Scientist: The target is flavodoxin from Methanobacteriaceae: MKTAIIYVSSHHGNTKKVLDVMAYSNDIDLLKISEAKKTDFSVYDAIGFASGIYFHKFHKGIEKLASEIDLTGKKVFTVYTCGINYINYARGIQKTIRSQDCEFIGGFSCRGYDTYGFFEKIGGIAKNHPNEKDFRKAREFIKNNLR
The starting design is a 69-residue minibinder: MTEKEVREEMIKEASRMMAILNDIVNPIGRILKNYGGYLSEEIKKKLNSMIDTKLKIIKELSYLVDELE

The predicted pose of the binder on its target:
Amino acid sequence: MKTAIIYVSSHHGNTKKVLDVMAYSNDIDLLKISEAKKTDFSVYDAIGFASGIYFHKFHKGIEKLASEIDLTGKKVFTVYTCGINYINYARGIQKTIRSQDCEFIGGFSCRGYDTYGFFEKIGGIAKNHPNEKDFRKAREFIKNNLR
Amino acid sequence: MTEKEVREEMIKEASRMMAILNDIVNPIGRILKNYGGYLSEEIKKKLNSMIDTKLKIIKELSYLVDELE
């Protein structure tokens, strides 16, 4: 199953670390926003949208692409990392995905090292994330959903 | 409940508490940013102390989540 994941990753690289694990030994292309804008998505069976969480939401550029790309007939999923993993921060982008004639196959999330805003004052939270348990769950997500 | 199920519930509650405390910290920070010039040094110290206490609890909860995982 040929897959593209369109992503934005922060200075700590939390999301990119998870995506590298997902792409390892799989038919997955990792595309930045600028690369995705130049890409013919007709060759992909599945499309993933990935970002770190900013202001309790997905990166706006990724959400915009989810509304602009023709997802008809594709399997679609979301990936994010966050410092506090309490609610579904991908709710908005998933609603956009589900409004199209595509198959939403799920979302993956885990914690990531977060120094945003006031967390800087305490040296961040979730410093031990993403970790090997997170990576194992990321591999399981790809195996179970992109076969 | 299994031991694993208890740990998962404890992680959920700790994460909820972290989110609540962070939502308290942000408005205090906005008061200091927007109105700090009108505030006495005593009041500013109190507001900063409130931020600091909440951040310390958030950090402890983050460690607890790591321990429970």
How does it sit?

Colleague: Two helices lie against the target. The first meets target I84, Y86, F118 and F119; the second shares those phenylalanines and reaches R111, K121, I122 and I125. All structures here are models, and the outcomes are predicted from them, not measured.

Scientist: Binder R16 packs against and hydrogen-bonds to target Y86, A19 grazes I84 and Y86, and E69 hydrogen-bonds to H129 and K133. What do R16K, A19G and E69D do?

Colleague: Predicted affinity is essentially unchanged, so the start remains the current lead. K16 only brushes target Y86, which binder D23 now hydrogen-bonds, and D69 trades H129 for a salt bridge with K137. Gains and losses may cancel.

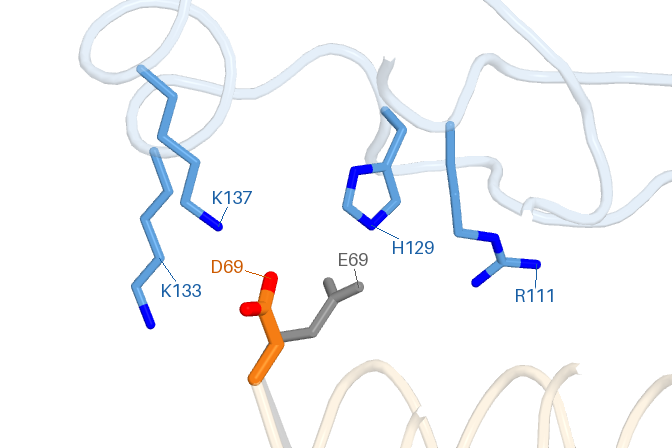
E69D near target H129, K133 and K137, with the old side chain gray, the new orange and target residues blue. In every panel, a dashed line is a polar contact in that particular model; the text counts only contacts that most of the models share.

Scientist: What about A19L and N26E? N26 just reaches target F118.

Colleague: The pair is predicted to be advantageous and is carried forward. L19 extends toward target I87 and Y89, and E26 toward H56, but such light contacts leave the gain unexplained.

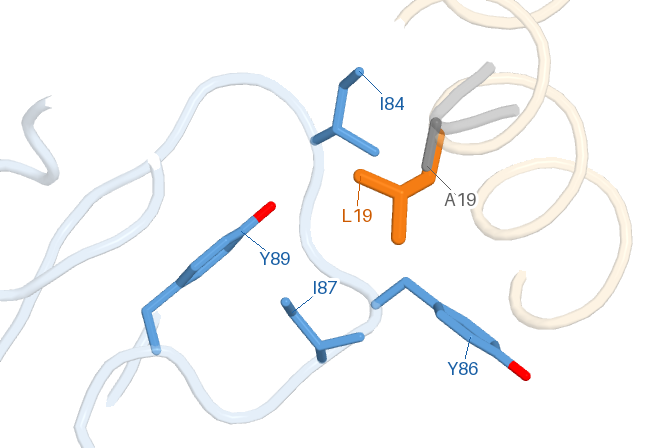
A19L beside target I84, Y86, I87 and Y89.

Scientist: And S15T, R16M and S62D? S15 and R16 rest on target Y86; S62 touches I125 and hydrogen-bonds to R111 and the A126 backbone.

Colleague: Predicted affinity increases, making this the current lead. D62 keeps those partners and takes over the R111 salt bridge from binder D66, while M18 gains target I125. Charge pairing may work better here, though no swap is isolated.

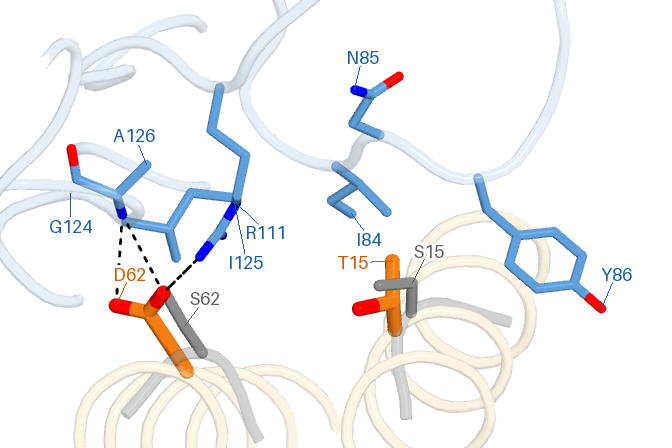
S62D and S15T with target Y86, R111, I125 and A126.

Scientist: E26 now hydrogen-bonds to target H56, as E69 does to H129, and L55 nestles among F118, K121 and I122. What follows from E26H, L55S and E69L?

Colleague: The variant is predicted to be severely damaging, and the binder cannot be placed reliably. Small, polar serine may leave the hydrophobic patch unfilled, but that is inference.

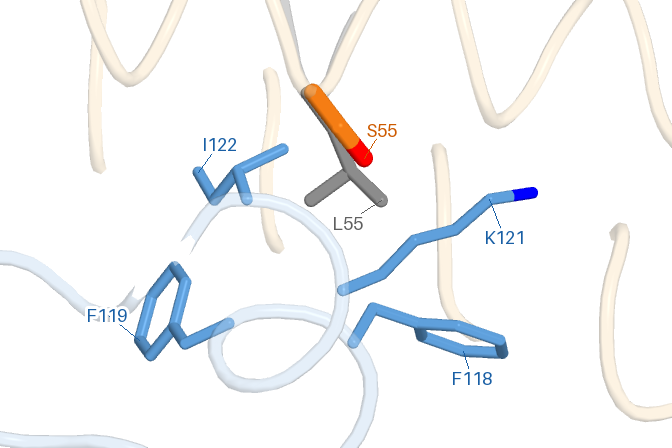
L55S with target F118, F119, K121 and I122.

Scientist: Take V25I, E26K and K54L. V25 leans on target F118; K54 has no lasting partner.

Colleague: They are predicted to be tolerated, without displacing the current lead. I25 keeps F118 and K26 still hydrogen-bonds to H56, suggesting position 26 needn't be acidic.

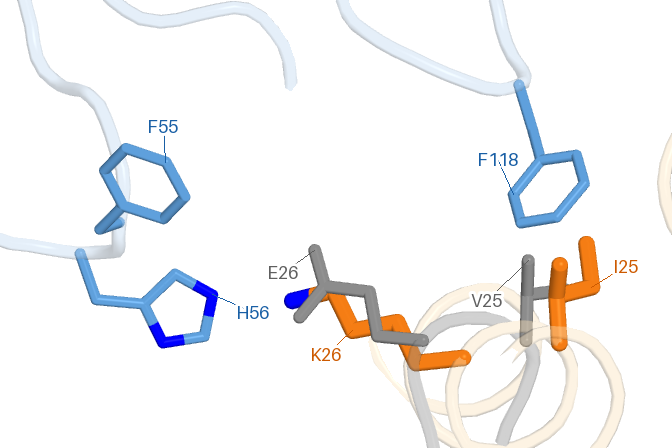
E26K and V25I near target F55, H56 and F118.

Scientist: How about L19F, I51M and D62E, where the old residues chiefly meet target Y86, F118 and R111, respectively?

Colleague: Predicted affinity decreases. Yet F19 spreads across target H56, Y86, I87 and Y89, and M51 and E62 keep their partners. Binder K12 loses Y86 and M18 loses I125, so the larger side chains may disturb neighboring packing.

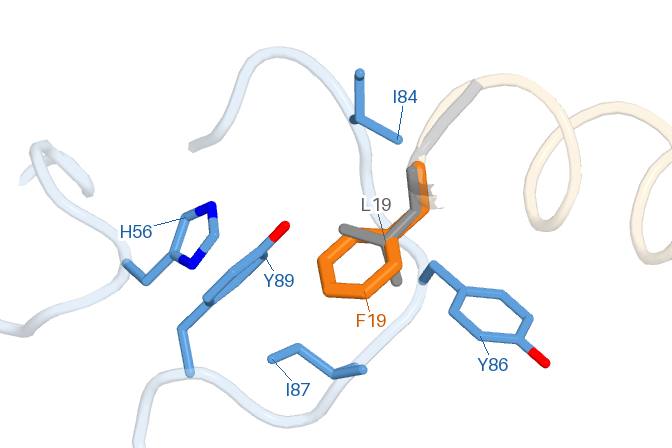
L19F among target H56, Y86, I87 and Y89.

Scientist: T15 sits on target Y86, I51 on F118, and E69 bonds to H129. What of T15Y, I51R and E69W?

Colleague: Predicted affinity decreases sharply, and the binder shifts. Y15 adds target I84 and W69 finds N85 and R111, but R51 leaves F118, while M16 and L19 leave Y86. Added bulk and lost hydrophobic packing could both contribute.

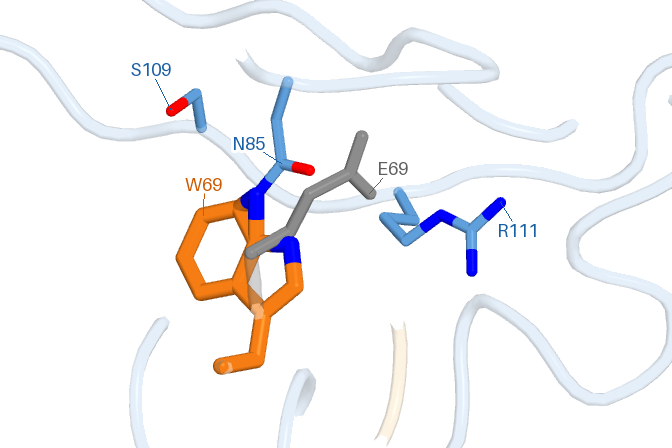
E69W near target N85, S109 and R111, with the old binder laid onto the new pose.

Scientist: And V25R with E69R, replacing partners of target F118 and H129?

Colleague: That is predicted to be strongly damaging. R25 still touches F118, but E26 loses its H56 bond and R69 approaches target K137. Repulsion there, or charge on the hydrophobic patch, may be responsible.

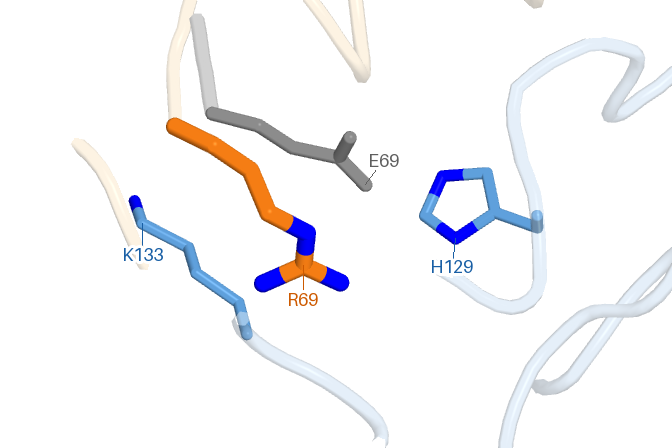
E69R with target H129 and K133.

Scientist: L19A, E26N and D62S restore starting residues where the current lead meets target Y86, H56 and R111. What happens?

Colleague: A large decrease in predicted affinity. A19 still touches Y86, but N26 loses H56, and S62 only hydrogen-bonds to R111, whose salt bridge returns to binder D66. Binder K12 and M18 also lose packing. The replaced residues appear to matter as a group.

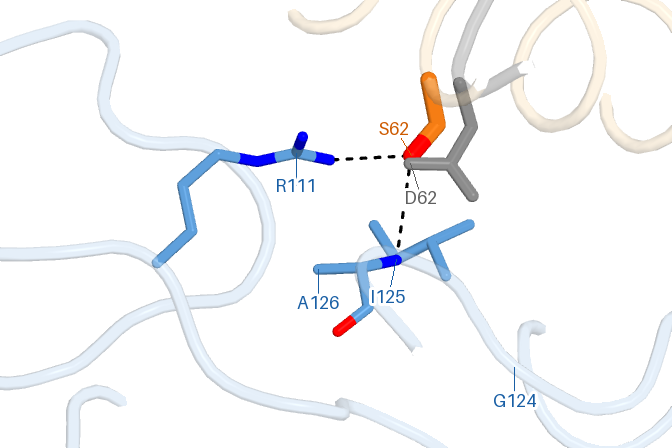
D62S beside target R111, I125 and A126.

Scientist: Consider N22A, P27A and M50Q. N22 lies against target F119; the others make no consistent contact.

Colleague: This variant is predicted to be advantageous and becomes the current lead. A22 keeps F119, binder D23 takes over the H56 hydrogen bond, and E26 settles against F118. Alanine may suit the aromatic surface, and removing proline may steady the helix, but their shares are unknown.

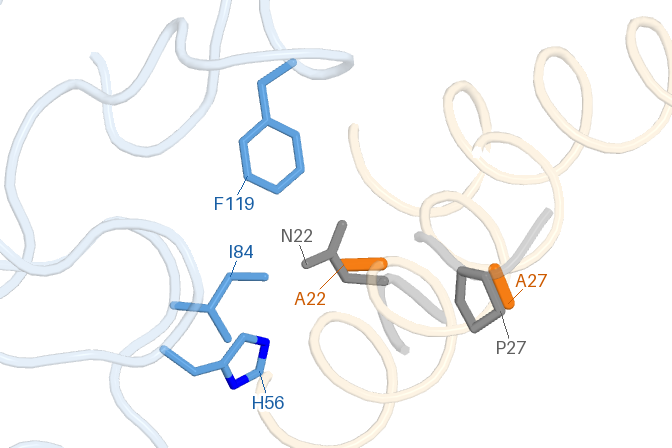
N22A and P27A with target H56, I84 and F119.

Scientist: M18 spans target I84 and I125, E26 touches F118, and D52 forms a salt bridge with K121. What do M18T, E26L and D52N give?

Colleague: Together they are predicted to be damaging. L26 retains F118, but T18 misses I125 and N52 only skims K121. Shorter reach and lost charge are plausible causes.

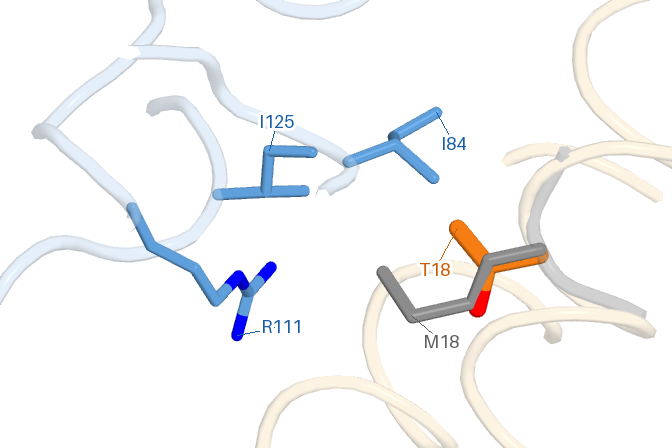
M18T near target I84, R111 and I125.

Scientist: Suppose M18V, L55F and D62N, changing residues that meet target I84, the F118 patch and R111?

Colleague: Predicted affinity decreases steeply, with no trustworthy arrangement from which to read contacts. Phenylalanine might crowd the patch, valine has less reach, and asparagine cannot form a salt bridge.

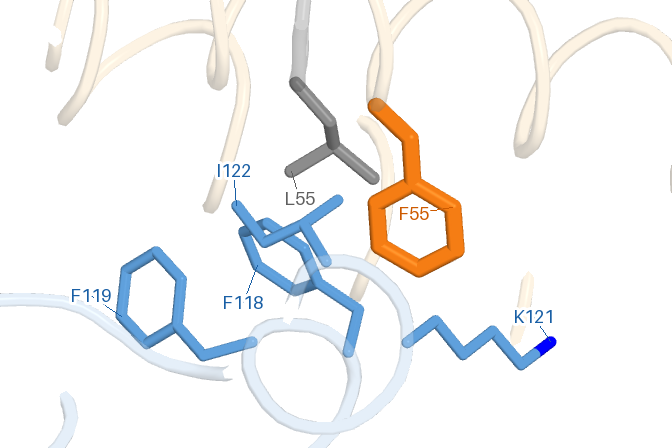
L55F with target F118, F119, K121 and I122.

Scientist: D23 bonds to target H56, E26 rests on F118, and D66 grazes N128 and H129. How do D23E, E26D and D66N fare?

Colleague: They are predicted to be tolerated, and the current lead stays. E23 keeps the bond and also packs against H56, while D26 and N66 make only glancing contact. The charge at 66 seems dispensable here.

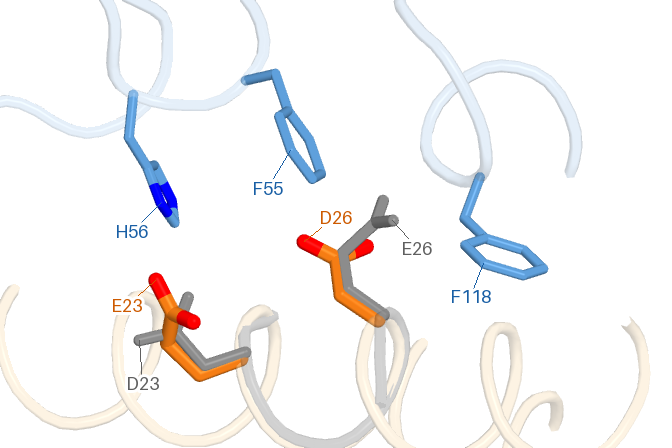
E26D and D23E near target F55, H56 and F118.

Scientist: What about I51V and L55I? Both old residues touch target F118, and L55 also meets K121 and I122.

Colleague: These swaps are predicted to be damaging. V51 keeps F118, but I55 loses it. Binder A22 also loses F119, D52 its salt bridge, and K59 its hydrogen bond to the I122 backbone. Side-chain shape probably matters alongside hydrophobicity.

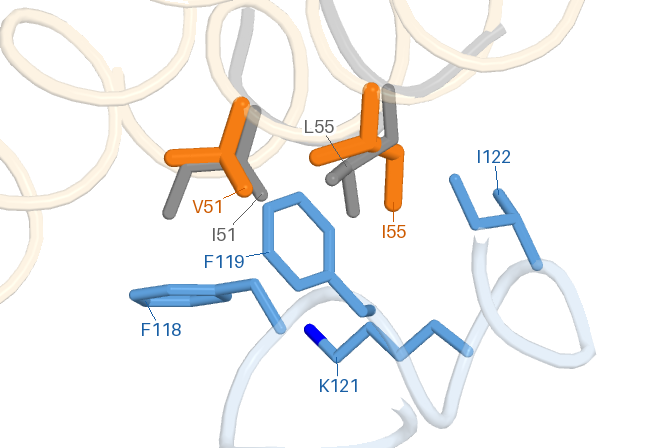
L55I and I51V with target F118, K121 and I122.

Scientist: K12 lies on target Y86, A22 on F119 and E26 on F118. And with K12I, A22L and E26P?

Colleague: Predicted affinity decreases greatly. L22 and P26 keep their partners, but I12 leaves Y86, and binder M18, D23 and D52 lose their links to I125, H56 and K121. Proline may distort the helix, or leucine may wedge the surfaces apart.

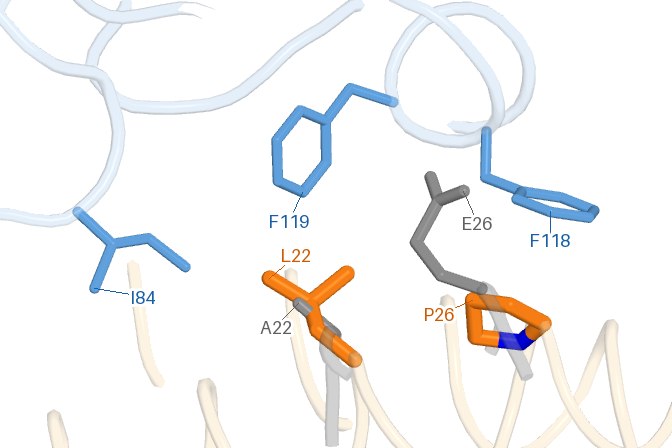
A22L and E26P beside target I84, F118 and F119.

Scientist: M16 contacts target Y86, and I58 contacts F119. What comes of M16F and I58L?

Colleague: Predicted affinity holds about level, so neither is adopted. Both contacts persist, suggesting some latitude in hydrophobic shape.

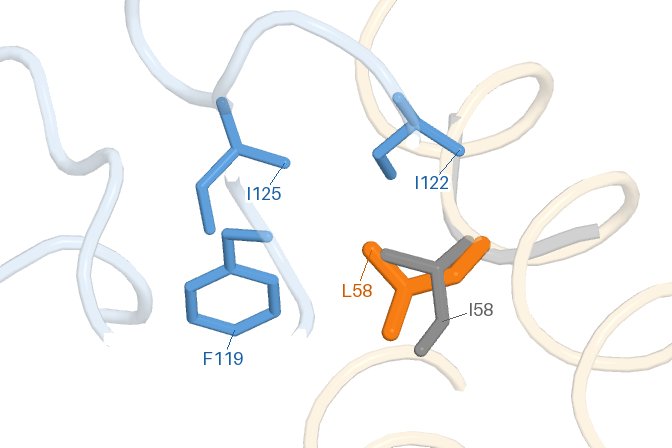
I58L near target F119, I122 and I125.

Scientist: Which design is best overall?

Colleague: The one carrying S15T, R16M, A19L, N22A, N26E, P27A, M50Q and S62D. Its predicted affinity is far above the start's, and its interface is confidently modeled.
Its sequence is: MTEKEVREEMIKEATMMMLILADIVEAIGRILKNYGGYLSEEIKKKLNSQIDTKLKIIKELDYLVDELE

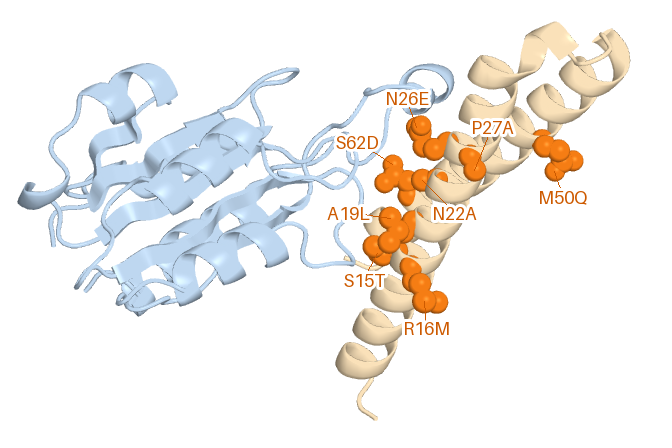
The final complex, with the target pale blue, the binder pale orange and side chains differing from the start as orange spheres.

Scientist: So what does this target want from a binder?

Colleague: The predictions favor fitted hydrophobic packing. Binder V25, I51, L55 and I58, with a small A22, cover target F118, F119 and I122. Binder T15, M16 and L19 gather around target Y86, and the long M18 links I84 and I125. Around that packing, they favor aspartates at 52 and 62 facing target K121 and R111, K59 bonding to the target backbone, and a hydrogen-bond partner for H56.

Binder positions 16, 26 and 58 accept some variety. The predictions disfavor variants that reshape L55, shorten M18, put arginine at 25 or 51, add aromatic bulk at 15 or 19, or place proline at 26. Because the swaps come in groups, each individual preference remains an inference.